Side-chain replacements in a minibinder against RsfS

The target is ribosomal silencing factor RsfS from Actinomycetaceae, a member of a family that keeps ribosomal subunits from joining. The site spans a sheet and neighbouring loops and helices, with aromatic and aliphatic side chains bordered by charged ones.

Target sequence: MELSDSTRQYLQVAVKAAQDKLSVNPVAILVGERTPFTDVFLVVSASSGRQVQAIANEVTDKVLEAGGRRPRVESGEELSWVLMDFGDFVVHVQLDEQREFYALERLWADCPILEL

Starting minibinder, 89 residues: MKVMEFIDIIQREIEELVRKGEVKVENVGPALNILLVLLVRWKSGEFSKEKVLEYLRSFIEELEKGDISEKEVEFLRELLKKVEEFLNQ

The two are predicted to dock like this:
């Protein structure tokens, strides 16, 4: 599977934005071989709901600034998991304990990790 | 019922079954990941109910080809039924 230059650029922007909000261990998983509707799951984590929200806001803002689209966003109560659907990639922002239980890199171990 | 309320219910069910040792998260969790994206696209109008069910069923069939238990198969098939019910509310 081949990833477009712009999608790679937006993912790099998203990772930087998450790290600026002190997220640790971002992982980008090439899921396109197993899903026909998106190419990448980017997983980032946070230690509190407030940090989850800050990361989600910053990722949205910086991807927009770089020329990307505004994502479709769903979030549950307590902000334990926020999904941001940018189309060609999806960002999962999770509380640390949610990230440990749903270690997406383990769940999707059959898929390659994208180096950003 | 809202998308994330439904997702939270399924997530807690998975957590409970994993805690009991009845399913492994790696064998059922990917279906939850896919489902969340599918429901986001259904809510936005990009995917019809039929498209959501088609994609989910196909993905579950792929999971069932792997080394998964009867309890895990049962969970995945029940999940498909629950999603259909959710979409028809």
């Amino acid at each position: 599977m081949e990833l477009s230059d712009s999608t790679r650029q937006y993912l790099q922007v998203a990772v930087k934005a998450a790290q600026d909000k002190l997220s640790v261990n971002p992982v980008a998983i090439l899921v396109g071989e197993r899903t026909p509707f998106t190419d990448v799951f980017l997983v980032v984590s946070a230690s509190s709901g407030r940090q989850v929200q800050a990361i989600a806001n910053e990722v949205t803002d910086k991807v927009l600034e770089a020329g990307g689209r505004r994502p479709r966003v769903e979030s549950g109560e307590e902000l334990s998991w926020v999904l941001m659907d940018f189309g060609d990639f999806v960002v999962h922002v999770q509380l640390d304990e949610q990230r440990e239980f749903y270690a997406l890199e383990r769940l999707w171990a059959d898929c390659p990790i994208l180096e950003l | 019922m809202k998308v994330m309320e439904f997702i939270d219910i399924i997530q807690r069910e998975i957590e409970e079954l994993v805690r009991k040792g009845e399913v492994k998260v790696e064998n059922v969790g990917p279906a939850l990941n896919i489902l969340l994206v599918l429901l986001v696209r259904w809510k936005s109008g990009e995917f019809s109910k039929e498209k959501v069910l088609e994609y989910l069923r196909s993905f579950i069939e792929e999971l069932e080809k792997g080394d998964i238990s009867e309890k895990e198969v049962e969970f995945l098939r029940e999940l498909l039924k629950k999603v259909e019910e959710f979409l028809n509310q």

All structures and binding effects described here are computed, and none has been measured.

The binder lays helix 2 across the site, with further contacts from helix 1, helix 3 and a loop. Residues belong to the binder unless identified as the target's. Each mutant is built on and compared with the current lead, initially the starting design.

E15D+E46S is predicted to be neutral, so the current lead stays. The shorter D15 on helix 1 still reaches target F101, while S46 in the loop gives up a salt bridge to target R72. That bridge appears dispensable.

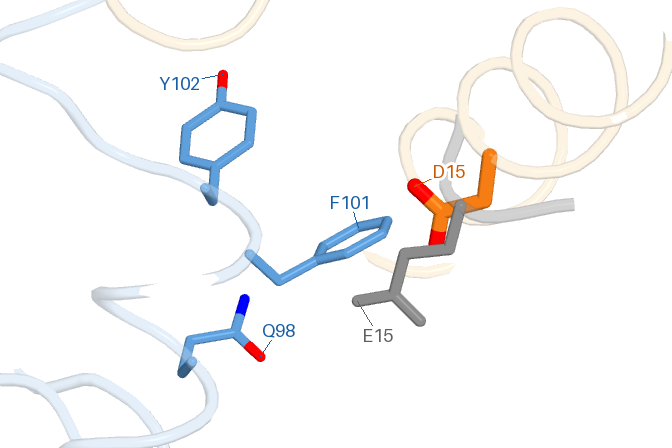
E15D beside target Q98, F101 and Y102, with the old side chain gray, the new one orange and target residues blue. These views use one predicted model apiece and draw its polar contacts as dashes; the text counts only contacts that most of the models share.

R41Y+E46Q is predicted to be harmful. R41 on helix 2 forms a salt bridge with target D85 and hydrogen bonds to the backbone of target F37 and G87. Tyrosine keeps the bond to target F37 but loses the other polar links, and Q46 lets go of target R72. Since losing E46 was tolerated before, position 41 is the likelier cause.

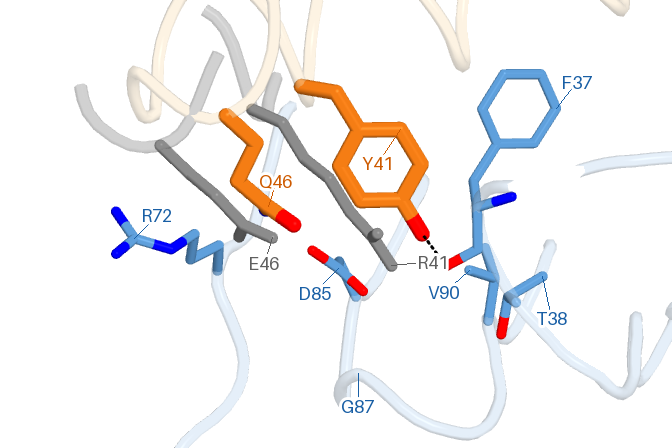
R41Y+E46Q with target F37, R72, D85 and G87.

For V18I+P30Q, the predicted effect is neutral, and neither replacement is kept. I18 meets target F101 as valine does. P30 on helix 2 rests against target L107 and W108; glutamine stays against the tryptophan and hydrogen bonds to target R34 and the backbone of target L107. This spot seems to accept a polar side chain without rewarding it.

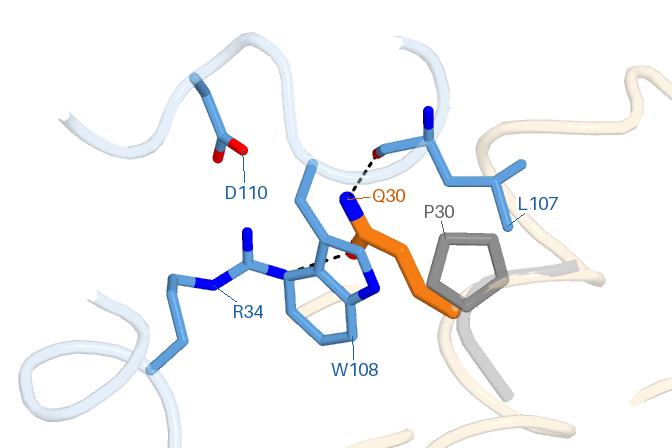
P30Q with target R34, L107 and W108.

G29Y+R41W is predicted to be strongly deleterious. G29 on helix 2 lies just within reach of target Y102 and L107, so a ring could crowd them, and tryptophan cannot reproduce the salt bridge of R41. The mutant has no reliably modelled placement, leaving both explanations conjectural.

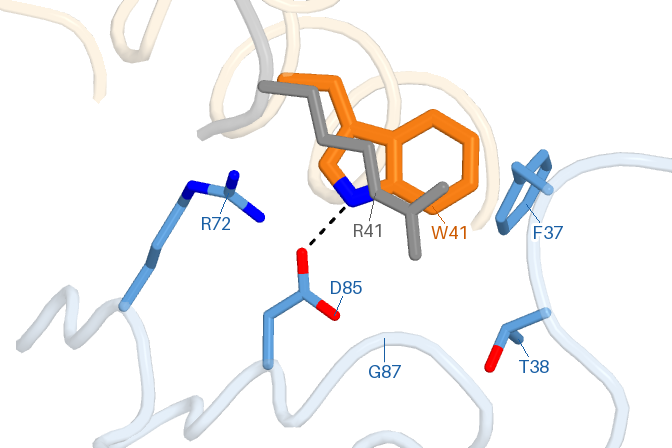
R41W with target F37, D85 and G87.

E15G+V37W is predicted to be very harmful. V37, midway along helix 2, sits among target F37, F41 and V90. Tryptophan also reaches target T35 and T38, but V25 loses target L107, and N33 loses its hydrogen bond to target W108. The large ring may lever the helix away. G15 could contribute too, since it abandons target F101 and glycine tends to weaken helices.

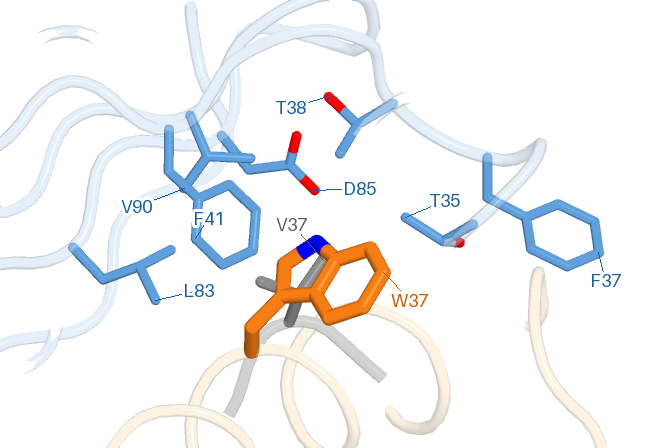
V37W among target T35, F37, T38, F41 and V90.

The prediction for V25I+I34A is deleterious. At the start of helix 2, V25 touches target F101, Y102 and L107, whereas isoleucine misses the leucine. I34 lies against target T35, F37 and W108, whereas alanine only grazes the phenylalanine. Reduced hydrophobic contact probably outweighs a new salt bridge from R12 to target E77.

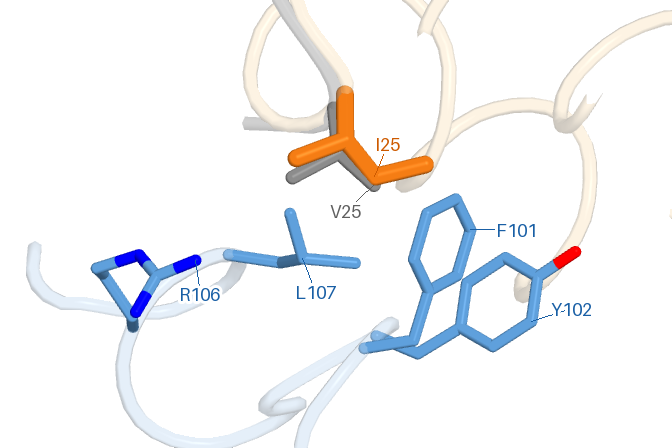
V25I with target F101, Y102 and L107.

D8E+R41M is predicted to be harmful. Methionine preserves the contact with target F37 but none of arginine's polar links. On helix 1, D8 hardly reaches target E77, and the longer E8 approaches the like-charged target E78. Either the missing links or repulsion could be responsible.

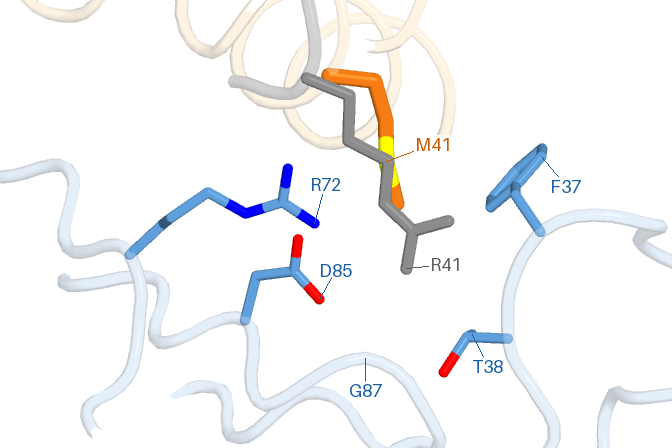
R41M with target F37, D85 and G87.

With V37K+E46I, the predicted effect is severely deleterious. Lysine brings a charge to valine's hydrophobic pocket, where shedding water would likely be costly, and isoleucine cannot pair with target R72. No dependable bound arrangement emerges to check this reasoning against.

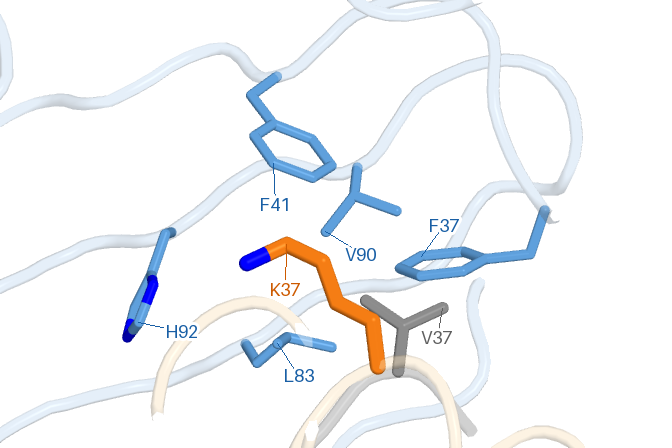
V37K with target F37, F41, L83 and V90.

R41I+K43R is predicted to be very harmful. R43 retains lysine's salt bridge to target E74, while I41 keeps only nonpolar contact with target F37, and both V40 and E46 lose their packing against target R72. Suspicion falls mainly on the removal of R41, though the pair does not isolate it.

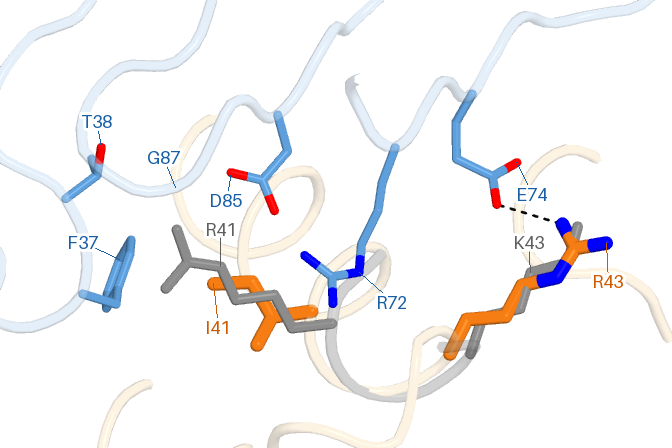
R41I+K43R with target F37, R72, E74 and D85.

R41N+K43A is predicted to be deleterious. Asparagine hydrogen bonds to target R72 and D85, but it is uncharged and no longer holds the loop around target F37. A43 also forfeits the salt bridge to target E74. Polarity alone at position 41 seems a poor substitute for arginine's length and charge.

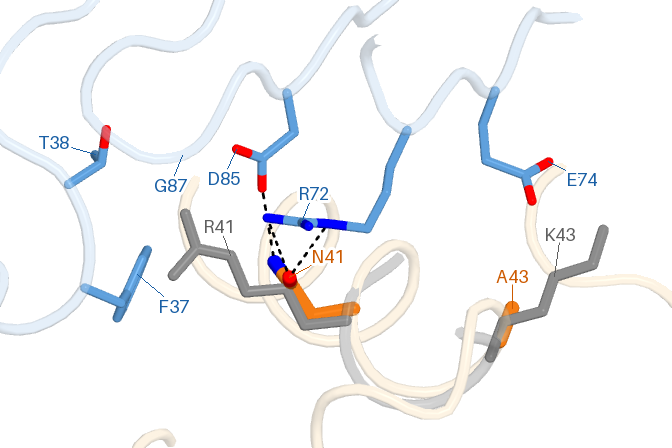
R41N+K43A with target F37, R72, E74 and D85.

The mutant I34A+Y55R is predicted to be strongly harmful. A34 still touches target F37 but loses target T35 and W108. Y55 on helix 3 covers target P36 and F37, which arginine merely brushes, and F47 loses its contact with that same phenylalanine. The hydrophobic enclosure of target F37 appears to come apart.

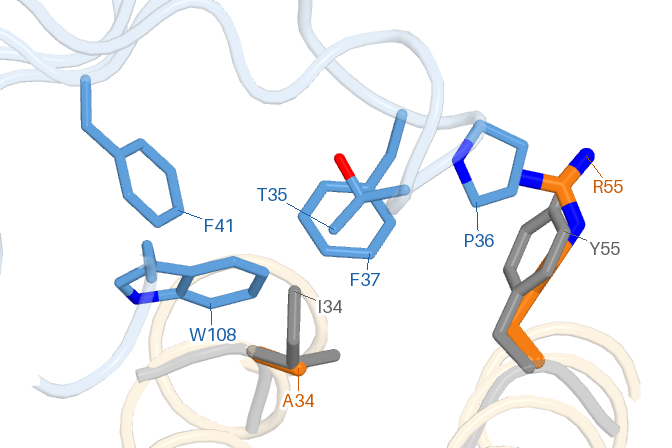
I34A+Y55R with target T35, P36, F37 and W108.

P30E+S44G is predicted to be harmless, with no gain to carry forward. E30 keeps proline's contacts with target L107 and W108 and adds a salt bridge to target R34, although it lies near the acidic target D110. G44 loses serine's hydrogen bond to target R72. These effects may cancel, or each may be small.

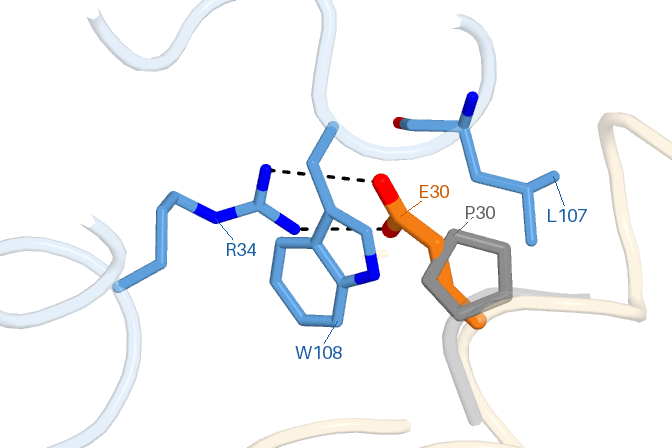
P30E with target R34, L107 and W108.

For L38K+F59D, the prediction is strongly deleterious. K38 still lies against target F37, but puts a charge where leucine offered only hydrocarbon. On helix 3, aspartate loses the contacts of F59 with target R34 and W108. Charges at these positions may also disturb the binder's own core.

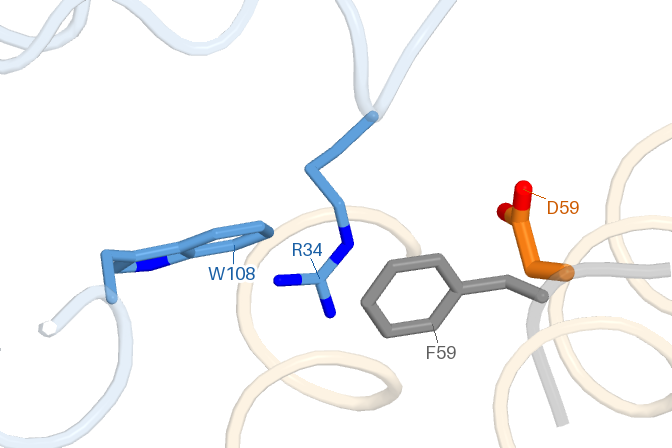
F59D with target R34 and W108.

I14W+K43F is predicted to be neutral and is not adopted. Tryptophan turns a marginal helix 1 contact into a firm one with target Y102, while F43 loses the salt bridge to target E74 and finds no stable partner. A gain at one end might offset a loss at the other.

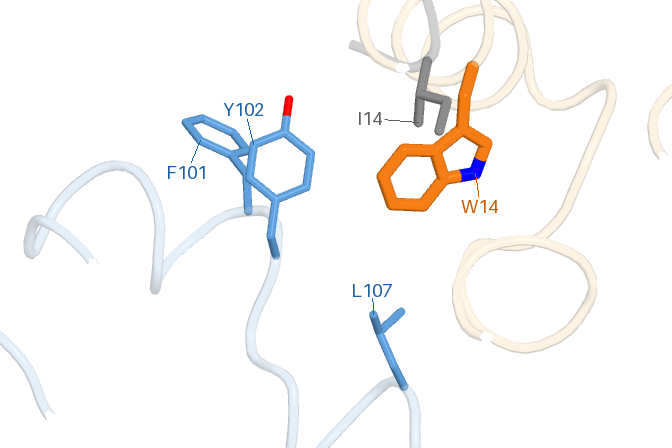
I14W with target F101, Y102 and L107.

D8E+V25L is predicted to be beneficial and becomes the current lead. L25 touches target F101, Y102 and L107, just as valine does, and E8 only skims target G76, E77 and S80. The contacts do not explain the gain. Leucine favors helices more than the beta-branched valine or isoleucine and may fit this patch better, but its effect is not separated from that of E8.

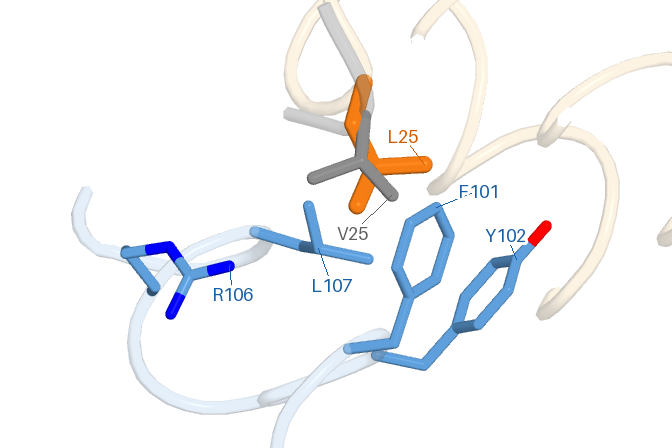
V25L with target F101, Y102 and L107.

G29S+F47D, added to this lead, is predicted to be very harmful and is dropped. In the loop, aspartate loses the contact of F47 with target F37. S29 gains contact with target Y102, yet L25 loses target L107, P30 leaves target W108, and N33 no longer hydrogen bonds to it. Both mutants that enlarge G29 fare badly, suggesting limited room, although each carries another plausible cause.

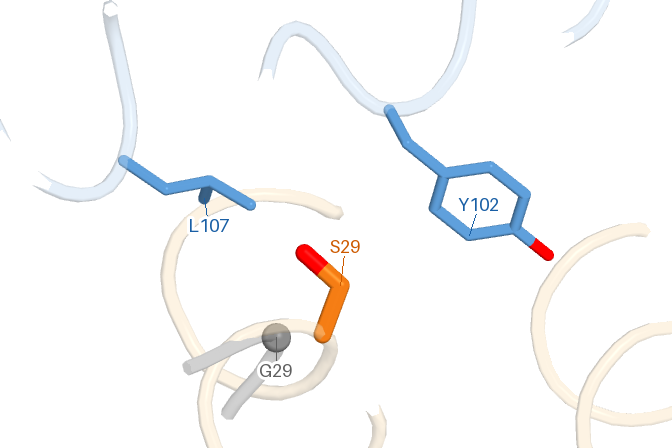
G29S with target Y102 and L107.

L32F+L36M is predicted to be helpful and becomes the current lead. On helix 2, L32 touches target Y102, and phenylalanine extends that contact to target W81. The flexible M36 keeps leucine's partners, target W81 and L83, while N33 gains target F41. A ring spanning neighbouring aromatics is a plausible source of the benefit, though methionine may share in it.

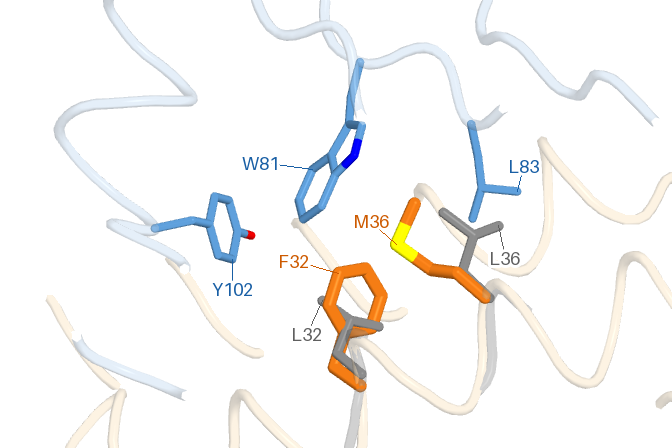
L32F+L36M with target W81, L83 and Y102.

The best design overall carries D8E+V25L+L32F+L36M. It is predicted to bind far better than the starting design, and its interface is modelled with confidence.

Final sequence: MKVMEFIEIIQREIEELVRKGEVKLENVGPAFNILMVLLVRWKSGEFSKEKVLEYLRSFIEELEKGDISEKEVEFLRELLKKVEEFLNQ

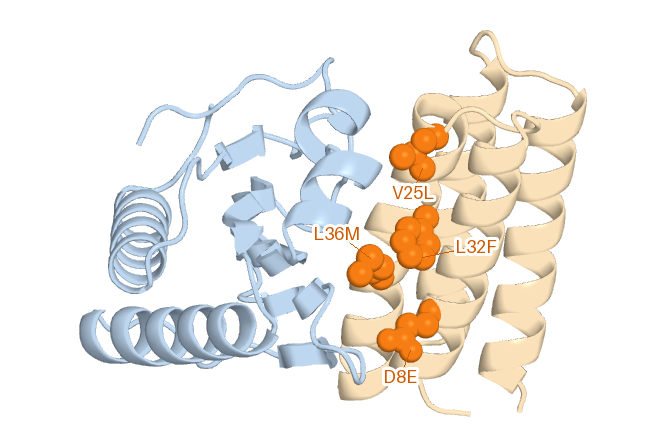
The final complex, with the target pale blue, the binder pale orange and the side chains of D8E+V25L+L32F+L36M as orange spheres.

Against this target, the predictions favor a largely hydrophobic helix 2 with carefully sized side chains: leucine at 25 against target F101, Y102 and L107, phenylalanine at 32 with methionine at 36 over target W81, and a compact valine at 37. They favor surrounding target F37 with the nonpolar and aromatic I34, L38, F47 and Y55, while F59 and a hydrogen bond from N33 engage target W108. At 41 they favor arginine, which reaches both target D85 and the nearby backbone. Every mutant lacking it fares worse, although all carry a second replacement.

Positions 30, 44 and 46 appear more forgiving, and the salt bridges from 43 and 46 can each be lost in a neutral mutant. The predictions argue against bulk or charge at 37, trimming I34, placing charges at 38, 47, 55 or 59 and, more tentatively, enlarging G29.